Mutating a nanobody against a halobacterial blue copper protein

The surface this nanobody covers is made almost entirely of loops, where methionines, a phenylalanine and a proline lie among polar and charged residues. It belongs to a blue (type 1) copper domain-containing protein from Halobacteria. None of the binders here has been made or tested, so every structure and binding effect is a prediction.

The target sequence: MSNTLADLRTTRRAYLKAAGAVTLGLSVLAGCSARGAPDSPSGPLLASEPAYGDWFSGVDAYEGTFDMREQSSVTVTVGAKDRMGYFSFDPAAVAVSPGTTITWEWSGEGGGHDVVELDGRFSSGALADHAGHTFSHVFDDPGIYPYYCTPHRAMGMRGAVYVLA

The starting nanobody: QVQLVESGGGVVQAGGSLRLSCAASGSTSNIAVMAWYRQAPGNVRRLVAAIMVSTGGTNYEDSVRGRFTISRDNAENTVSLQMNSLKPEDTAIYYCNVEIISPNGYWYKESWGQGTQVTVSS

In silico complex, binder last:
Amino acid sequence: MSNTLADLRTTRRAYLKAAGAVTLGLSVLAGCSARGAPDSPSGPLLASEPAYGDWFSGVDAYEGTFDMREQSSVTVTVGAKDRMGYFSFDPAAVAVSPGTTITWEWSGEGGGHDVVELDGRFSSGALADHAGHTFSHVFDDPGIYPYYCTPHRAMGMRGAVYVLA
Amino acid sequence: QVQLVESGGGVVQAGGSLRLSCAASGSTSNIAVMAWYRQAPGNVRRLVAAIMVSTGGTNYEDSVRGRFTISRDNAENTVSLQMNSLKPEDTAIYYCNVEIISPNGYWYKESWGQGTQVTVSS
């Protein structure tokens, strides 16, 4: 509940006159417009990160592990916008309960992408590059499942699924 | 096939600098990403830095960010790694790597160099 306040500043059409009021001393602005739309994150982070080691070193999209254990299904965007184009997974890291289906959905941006788990536990197959392409996997066993996009792994296109009870 | 030859390794004292260079030859037109990896004794090979050919965008593993700079020369067949403020934990064999993506996007492959040793003494 309390976390919903930030939502109000922006996506409404609440047309905040950023204009000049605080003029000469003004700028808002602070952050504030508000506008400052909240963007990608979808819910709270885990209070304590699992032991990913150096997996997320150089991964700007990693902001912590989103706690999605109360959801029976979770969607991850393949080819999400980042500072270099569309070479990220969003969210980069999610925590889910056993039995959760995760669906990776391609944005159609950034060229060919795939989803390959580090130890071969799942793979989306051939590179795909069109919007609306999907790959799904059901996670039954607890553990950490690091995964990457094969051609863009070095550019930081990596993610993880953390499955815990 | 792409062949990669690294150079510029050596022994340097902590705080010093080295510049690695990797020359790519052969069928280089479809190289999409050029990168440096390193492998310390007893460890797996790990990313150090990468550069995307199409955009010039760069990526660095966290422990080298701000100290190392990856760049591509105007010849476009050479990638360099400028390593400043070197620490003993930077001691490793450094490998050049390229990722090649087919023009139609259906396949990829990679090539590796033979490696060049960097030793940072205290």

Numbering runs sequentially along each chain and follows no antibody scheme. Each round mutates the template, meaning the best design so far. Mutated residues are always the binder's, and target residues are marked as such.

Round 1 changes Val33 to Thr in CDR1 and Thr58 to Ala in CDR2. Val33 packs on target Met155, and Thr58 hydrogen bonds through its backbone to target Arg83. Is the pair predicted to impair binding?

Result: No, predicted binding stays about the same, and the template stands. The more polar Thr33 only grazes target Pro151, Ala154 and Met155. Ala58 keeps the bond to Arg83, which does not need the threonine side chain.

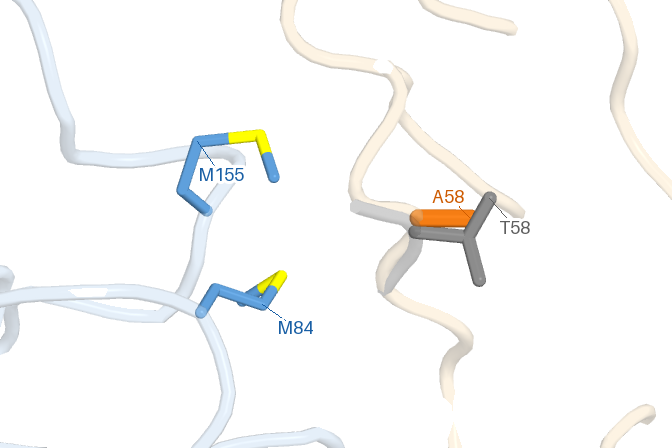
Thr58 to Ala near target Met84 and Met155, with the old side chain gray, the new one orange and target residues blue. Only one of the repeated predictions is pictured each time, with dashes for its possible hydrogen bonds; the text counts only contacts that most of the models share.

Round 2 changes Ala50 to Leu in CDR2 and Tyr108 to Lys in CDR3. Ala50 rests against target Ala154, and Tyr108 against target Thr150. How would this change engagement with the target?

Result: Predicted engagement is far weaker, and the template is kept. No reliable pose emerges, so there are no new contacts to read. Leucine may crowd a tight spot, or lysine may be a poor substitute for a flat ring.

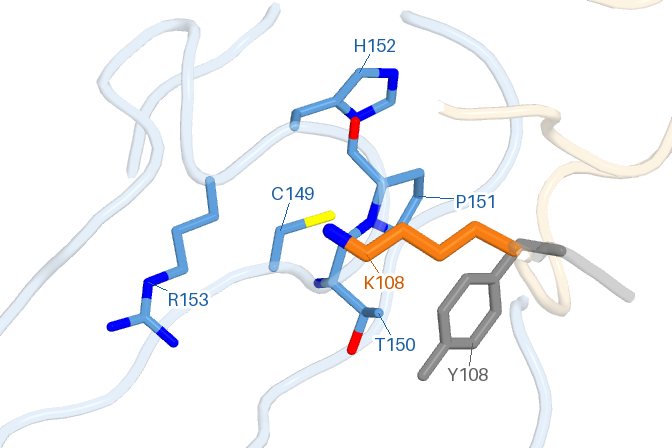
Tyr108 to Lys, overlaid on the template's pose near target Thr150 and Pro151.

Round 3 changes Met52 to Ile and Thr58 to Tyr, both in CDR2. Met52 lies against target Phe87 and Met155, while Thr58 holds its backbone bond to target Arg83. Does this sacrifice binding strength?

Result: Yes, much of the predicted strength goes, and both mutations are dropped. The binder cannot be placed with confidence. Branched isoleucine may fail to follow a surface that flexible methionine fits, though the bulky tyrosine could also be responsible.

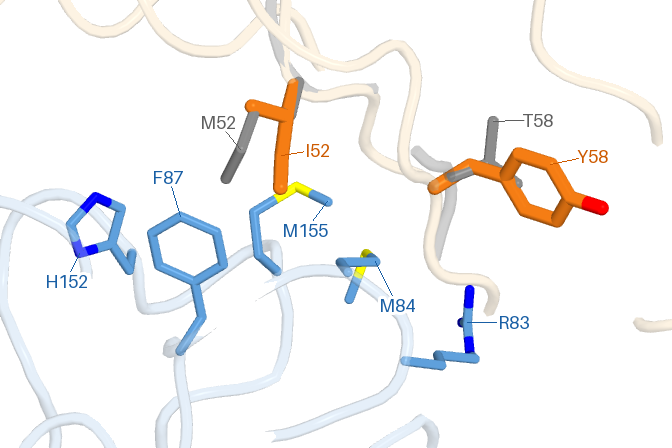
Met52 to Ile and Thr58 to Tyr, overlaid on the template's pose near target Arg83, Phe87 and Met155.

Round 4 changes Thr58 to Asp and, in CDR3, Ile101 to Asn. Thr58 bonds to target Arg83, and Ile101 packs on target Pro151. Do these mutations impair binding?

Result: No, modelled binding is essentially intact, and the template stays. Asp58 retains the backbone bond, while Asn101 barely reaches the proline. Binder Arg65 gains a salt bridge to target Asp60, which may offset the lost packing.

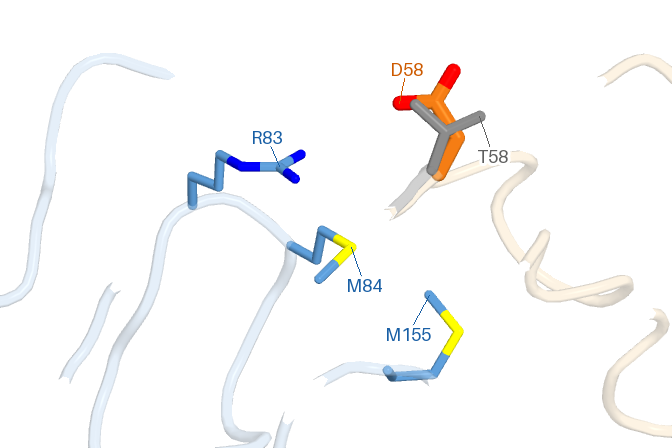
Thr58 to Asp, with target Arg83, Met84 and Met155.

Round 5 changes Ala50 to Ser and, in CDR3, Glu99 to Lys. Ala50 touches target Ala154, and Glu99 brushes target Thr150 and Pro151. How would engagement respond?

Result: It is predicted to weaken sharply, so neither mutation is kept. The pose is too uncertain to interpret. Serine puts a hydroxyl at a nonpolar contact and lysine reverses a charge, and either could be costly.

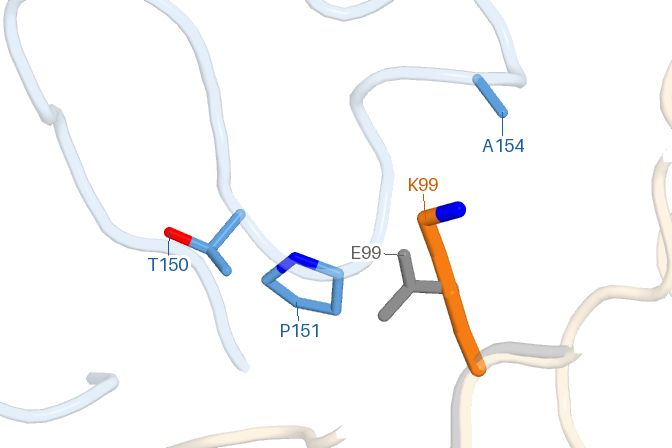
Glu99 to Lys, overlaid on the template's pose near target Thr150, Pro151 and Ala154.

Round 6 changes Ile51 to Val and Gly57 to Gln in CDR2. Both original residues skim target Met155, and Gly57 also skims target Met84. Is binding strength sacrificed?

Result: No, predicted strength is roughly preserved, and the template carries on. Val51 stays marginal. Gln57 packs on target Met84 and hydrogen bonds to its backbone, and binder Asn59 now leans on Met84 too. The contacts do not explain why these additions bring no clear gain.

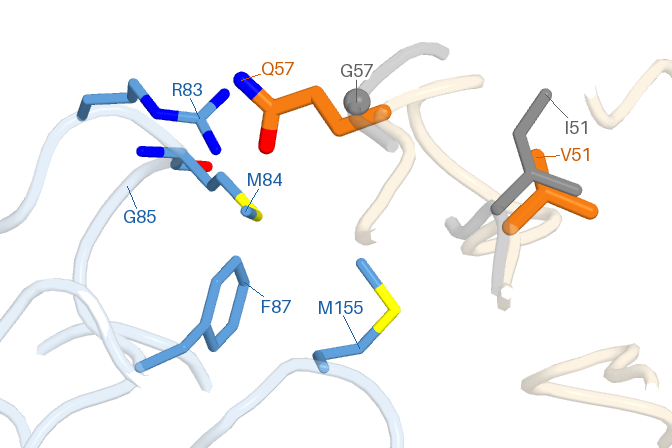
Gly57 to Gln and Ile51 to Val, with target Met84, Phe87 and Met155.

Round 7 changes Gly57 to Leu and Glu99 to Arg. Gly57 lightly touches target Met84 and Met155, as Glu99 does target Thr150 and Pro151. Does this impair binding?

Result: Yes, predicted binding is badly impaired, and the template is unchanged. No dependable pose is found. A positive charge at 99 has now accompanied two steep losses, which makes it a suspect without clearing the leucine.

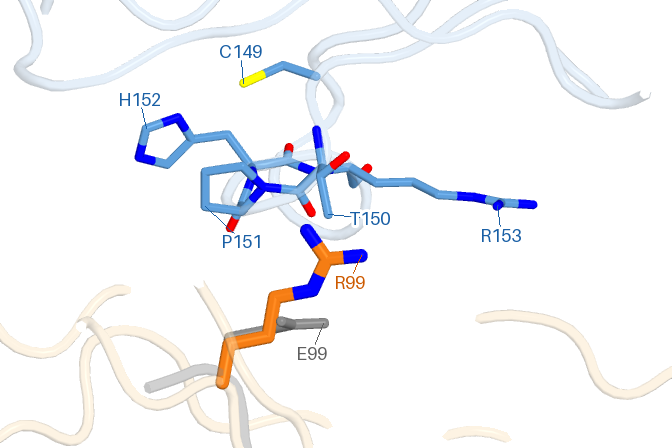
Glu99 to Arg, overlaid on the template's pose near target Thr150, Pro151 and Arg153.

Round 8 changes Asn59 to Phe in CDR2 and Tyr108 to Thr. Asn59 hydrogen bonds to the backbone of target Gly58 and Ala154 and packs on target Met155. Tyr108 lies on target Thr150. What would this do to engagement?

Result: Computed engagement falls a long way, and the pair is discarded. The pose is again unreliable, but the chemistry suggests reasons. Phenylalanine cannot make the amide's hydrogen bonds, and threonine offers much less surface than tyrosine.

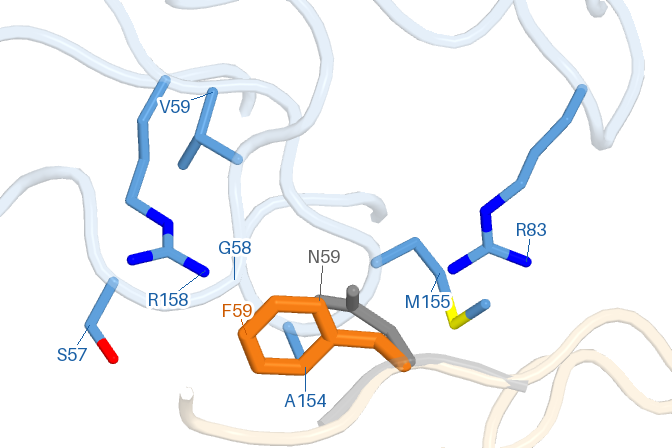
Asn59 to Phe, overlaid on the template's pose near target Gly58, Ala154 and Met155.

Round 9 changes Val33 to Ile and, in CDR3, Gly105 to Ile. Val33 sits against target Met155, while Gly105 hardly touches target Leu127. Does this cost binding strength?

Result: No, predicted strength improves, and this design becomes the template. Ile33 still packs on Met155. Ile105 reaches target Gly112, Ala128 and Asp129, and binder Tyr108 adds contact with target Pro151. Covering more surface from CDR3 plausibly helps, though the two mutations share the credit.

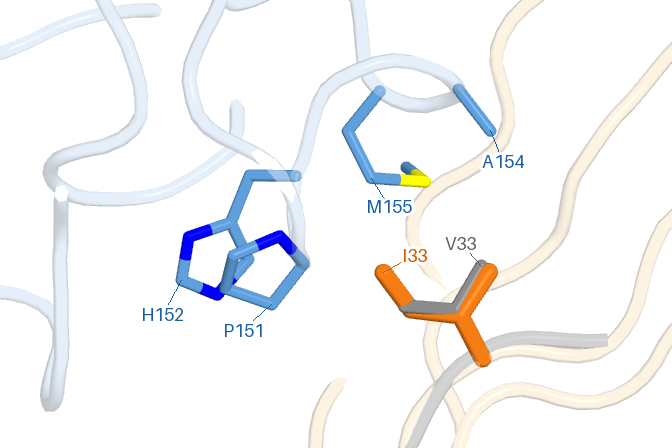
Val33 to Ile near target Pro151, Ala154 and Met155, with the old binder overlaid on the new pose.

Round 10 changes Gly57 to Ala and Ile105 to Trp. Gly57 grazes target Met84 and Met155, and Ile105 packs on target Gly112, Ala128 and Asp129. Is binding impaired?

Result: No, binding is predicted to improve, and both mutations enter the template. Ala57 and binder Asn59 pack on target Met84, while Trp105 spreads over target Gly111, Gly112 and Leu127. Glycines leave backbone exposed, which probably suits a broad, flat ring, and alanine's methyl may fill a small gap.

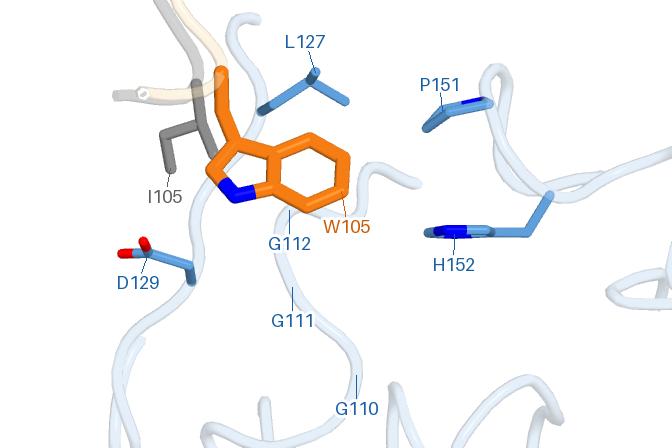
Ile105 to Trp, with target Gly111, Gly112, Leu127 and Asp129.

Round 11 changes Ile33 to Pro and Ala57 to Tyr. The old residues rest on target Met155 and Met84, respectively. How would the binder's engagement change?

Result: Modelled engagement is much weaker, so the template holds. Both new residues touch the same methionines, and the contacts do not explain the drop. Proline may strain the backbone, or tyrosine may be too large.

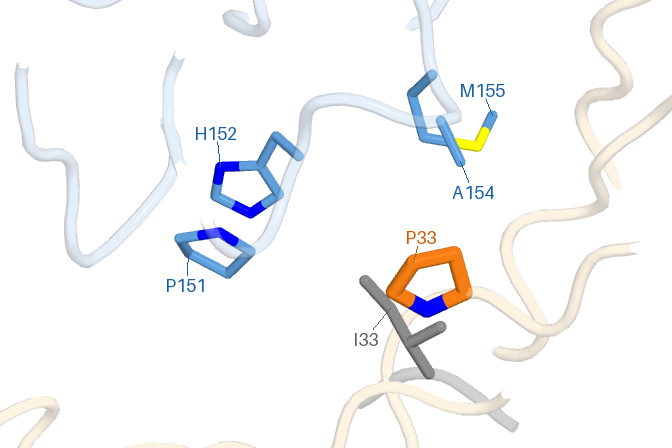
Ile33 to Pro, with target Pro151, Ala154 and Met155.

Round 12 changes Thr58 to Trp and Glu99 to Arg. Thr58 has its backbone bond to target Arg83, and Glu99 skirts target Thr150, Pro151, His152 and Ala154. Does the pair sacrifice strength?

Result: Yes, predicted strength drops steeply, and neither is adopted. Yet Trp58 keeps the bond and packs on Arg83, while Arg99 bonds to the backbone of Thr150 and packs on Pro151. These added contacts cannot account for a loss. The charge reversal remains a suspect, as does bulk at 58.

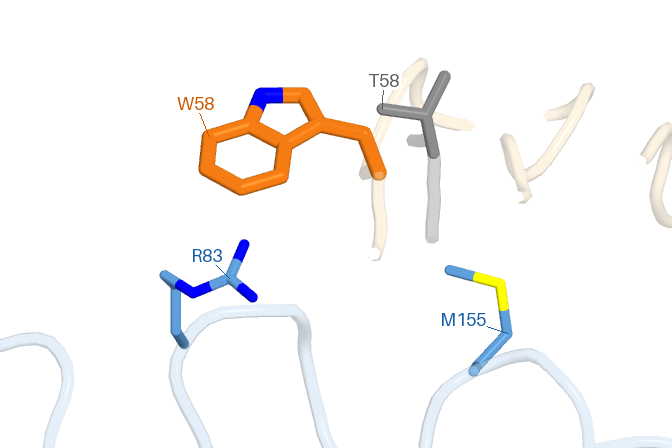
Thr58 to Trp, with target Arg83 and Met155.

Round 13 changes Ala32 to Ser in CDR1 and Ile100 to Gln in CDR3. Neither original residue makes lasting contact with the target. Do these mutations impair binding?

Result: No, predicted binding improves, and this is the new template. The new residues make no lasting contact either, so the interface offers no explanation. An indirect effect on loop shape is possible.

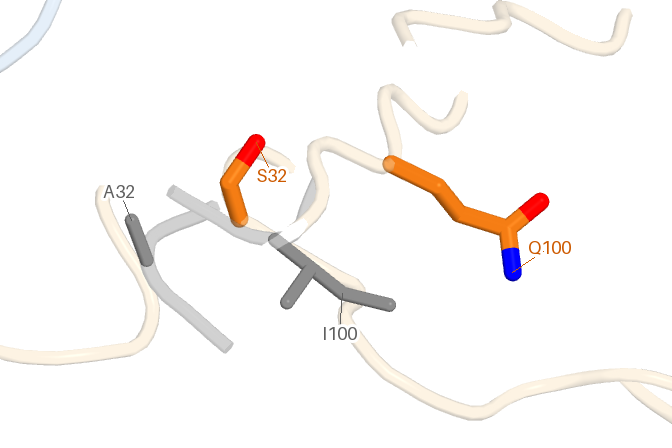
Ala32 to Ser and Ile100 to Gln, with no target residue close enough to draw.

Round 14 changes Thr58 to Met and Tyr108 to Phe. Thr58 bonds to target Arg83, and Tyr108 packs on target Thr150 and Pro151. How would this affect engagement?

Result: Expected engagement is about unchanged, and the template remains. Met58 keeps the backbone bond and Phe108 keeps the packing. This suggests that the ring at 108 matters more than its hydroxyl.

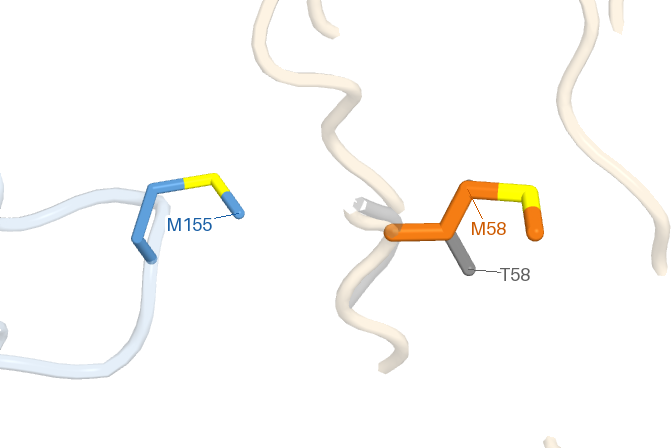
Thr58 to Met, with target Met155.

Round 15 changes Ala50 to Leu and Thr58 to Ile. Ala50 meets target Ala154, and the Thr58 backbone meets target Arg83. Is strength sacrificed?

Result: Yes, the predicted loss is large, and both are set aside. Ile58 keeps its bond, and Leu50 touches target Ala154 and Met155. However, binder Asn59 loses its hydrogen bonds to target Gly58 and Ala154, and binder Arg46 stops packing on target Asp54. Leucine may be wedging the surfaces apart, although it is never tried alone.

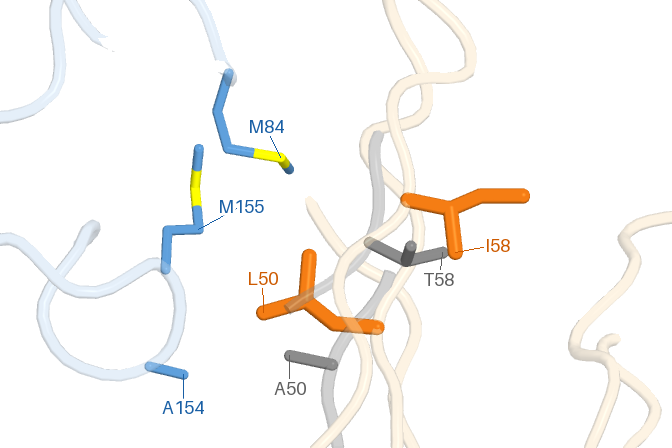
Ala50 to Leu and Thr58 to Ile, with target Met84, Ala154 and Met155.

Round 16 changes Trp105 to Ile and Tyr108 to Lys. In this template, Trp105 covers target Gly111, Gly112, Leu127 and Asp129 and hydrogen bonds to Asp129. Tyr108 covers target Thr150 and Pro151. Does this impair binding?

Result: Yes, predicted binding is far worse, and the template stays. Ile105 packs only on Leu127, Lys108 scarcely reaches Thr150, and binder Thr58 loses its bond to target Arg83. Removing both rings probably loosens CDR3 enough to shift the whole binder.

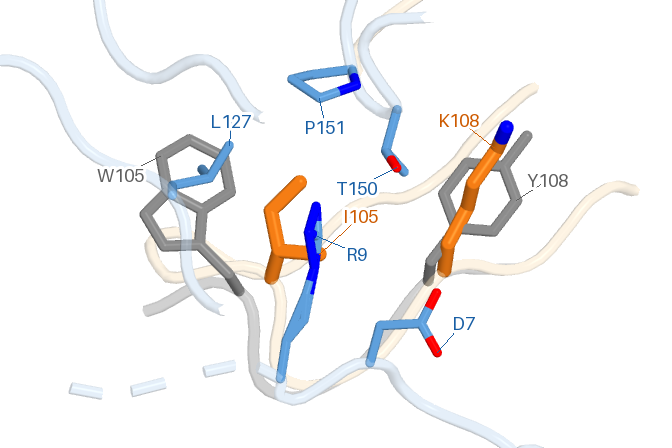
Trp105 to Ile and Tyr108 to Lys near target Leu127, Thr150 and Pro151, with the old binder overlaid on the new pose.

The best design overall comes from round 13. It carries Ala32 to Ser, Val33 to Ile, Gly57 to Ala, Ile100 to Gln and Gly105 to Trp. Its interface is modelled with confidence, and it is predicted to bind far better than the start.

The final nanobody: QVQLVESGGGVVQAGGSLRLSCAASGSTSNISIMAWYRQAPGNVRRLVAAIMVSTGATNYEDSVRGRFTISRDNAENTVSLQMNSLKPEDTAIYYCNVEQISPNWYWYKESWGQGTQVTVSS

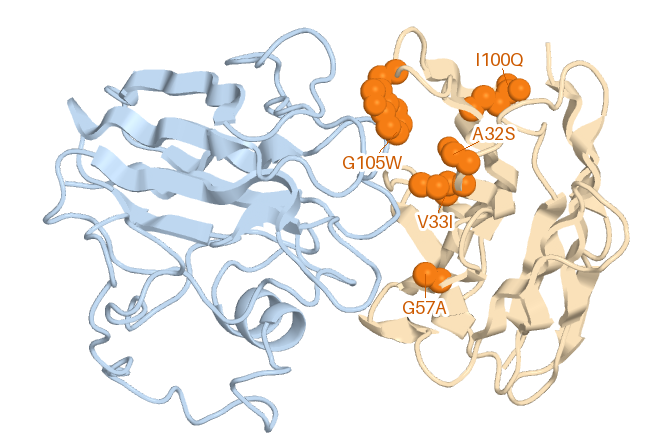
The whole final complex, with the target pale blue, the binder pale orange and side chains that differ from the start as orange spheres.

What does this target want from a binder? Every mutation came with a partner, so single-position lessons are inferences. The predictions favor nonpolar cover around target Ala154, Met155, Phe87 and Met84, supplied by binder Ile33, Leu47, Ala50, Met52 and Ala57, with Asn59 bonding to the target's backbone. In CDR3 they favor tryptophan at 105 over the target's glycine loop, and tyrosine or phenylalanine at 108 against target Thr150 and Pro151, where binder Ile101 also packs. The framework adds polar contacts that were never mutated: binder Arg46 pairs with target Asp54, and binder Glu61 and Asp62 bond to target Ser57.

Binder position 58 works through its backbone and accepts alanine, aspartate or methionine, though tyrosine, tryptophan and isoleucine appear only in much poorer designs. The predictions also argue against replacing binder Ala50, Met52 or Asn59, putting a positive charge at 99, removing the ring at 108, or using proline at 33 or leucine or tyrosine at 57.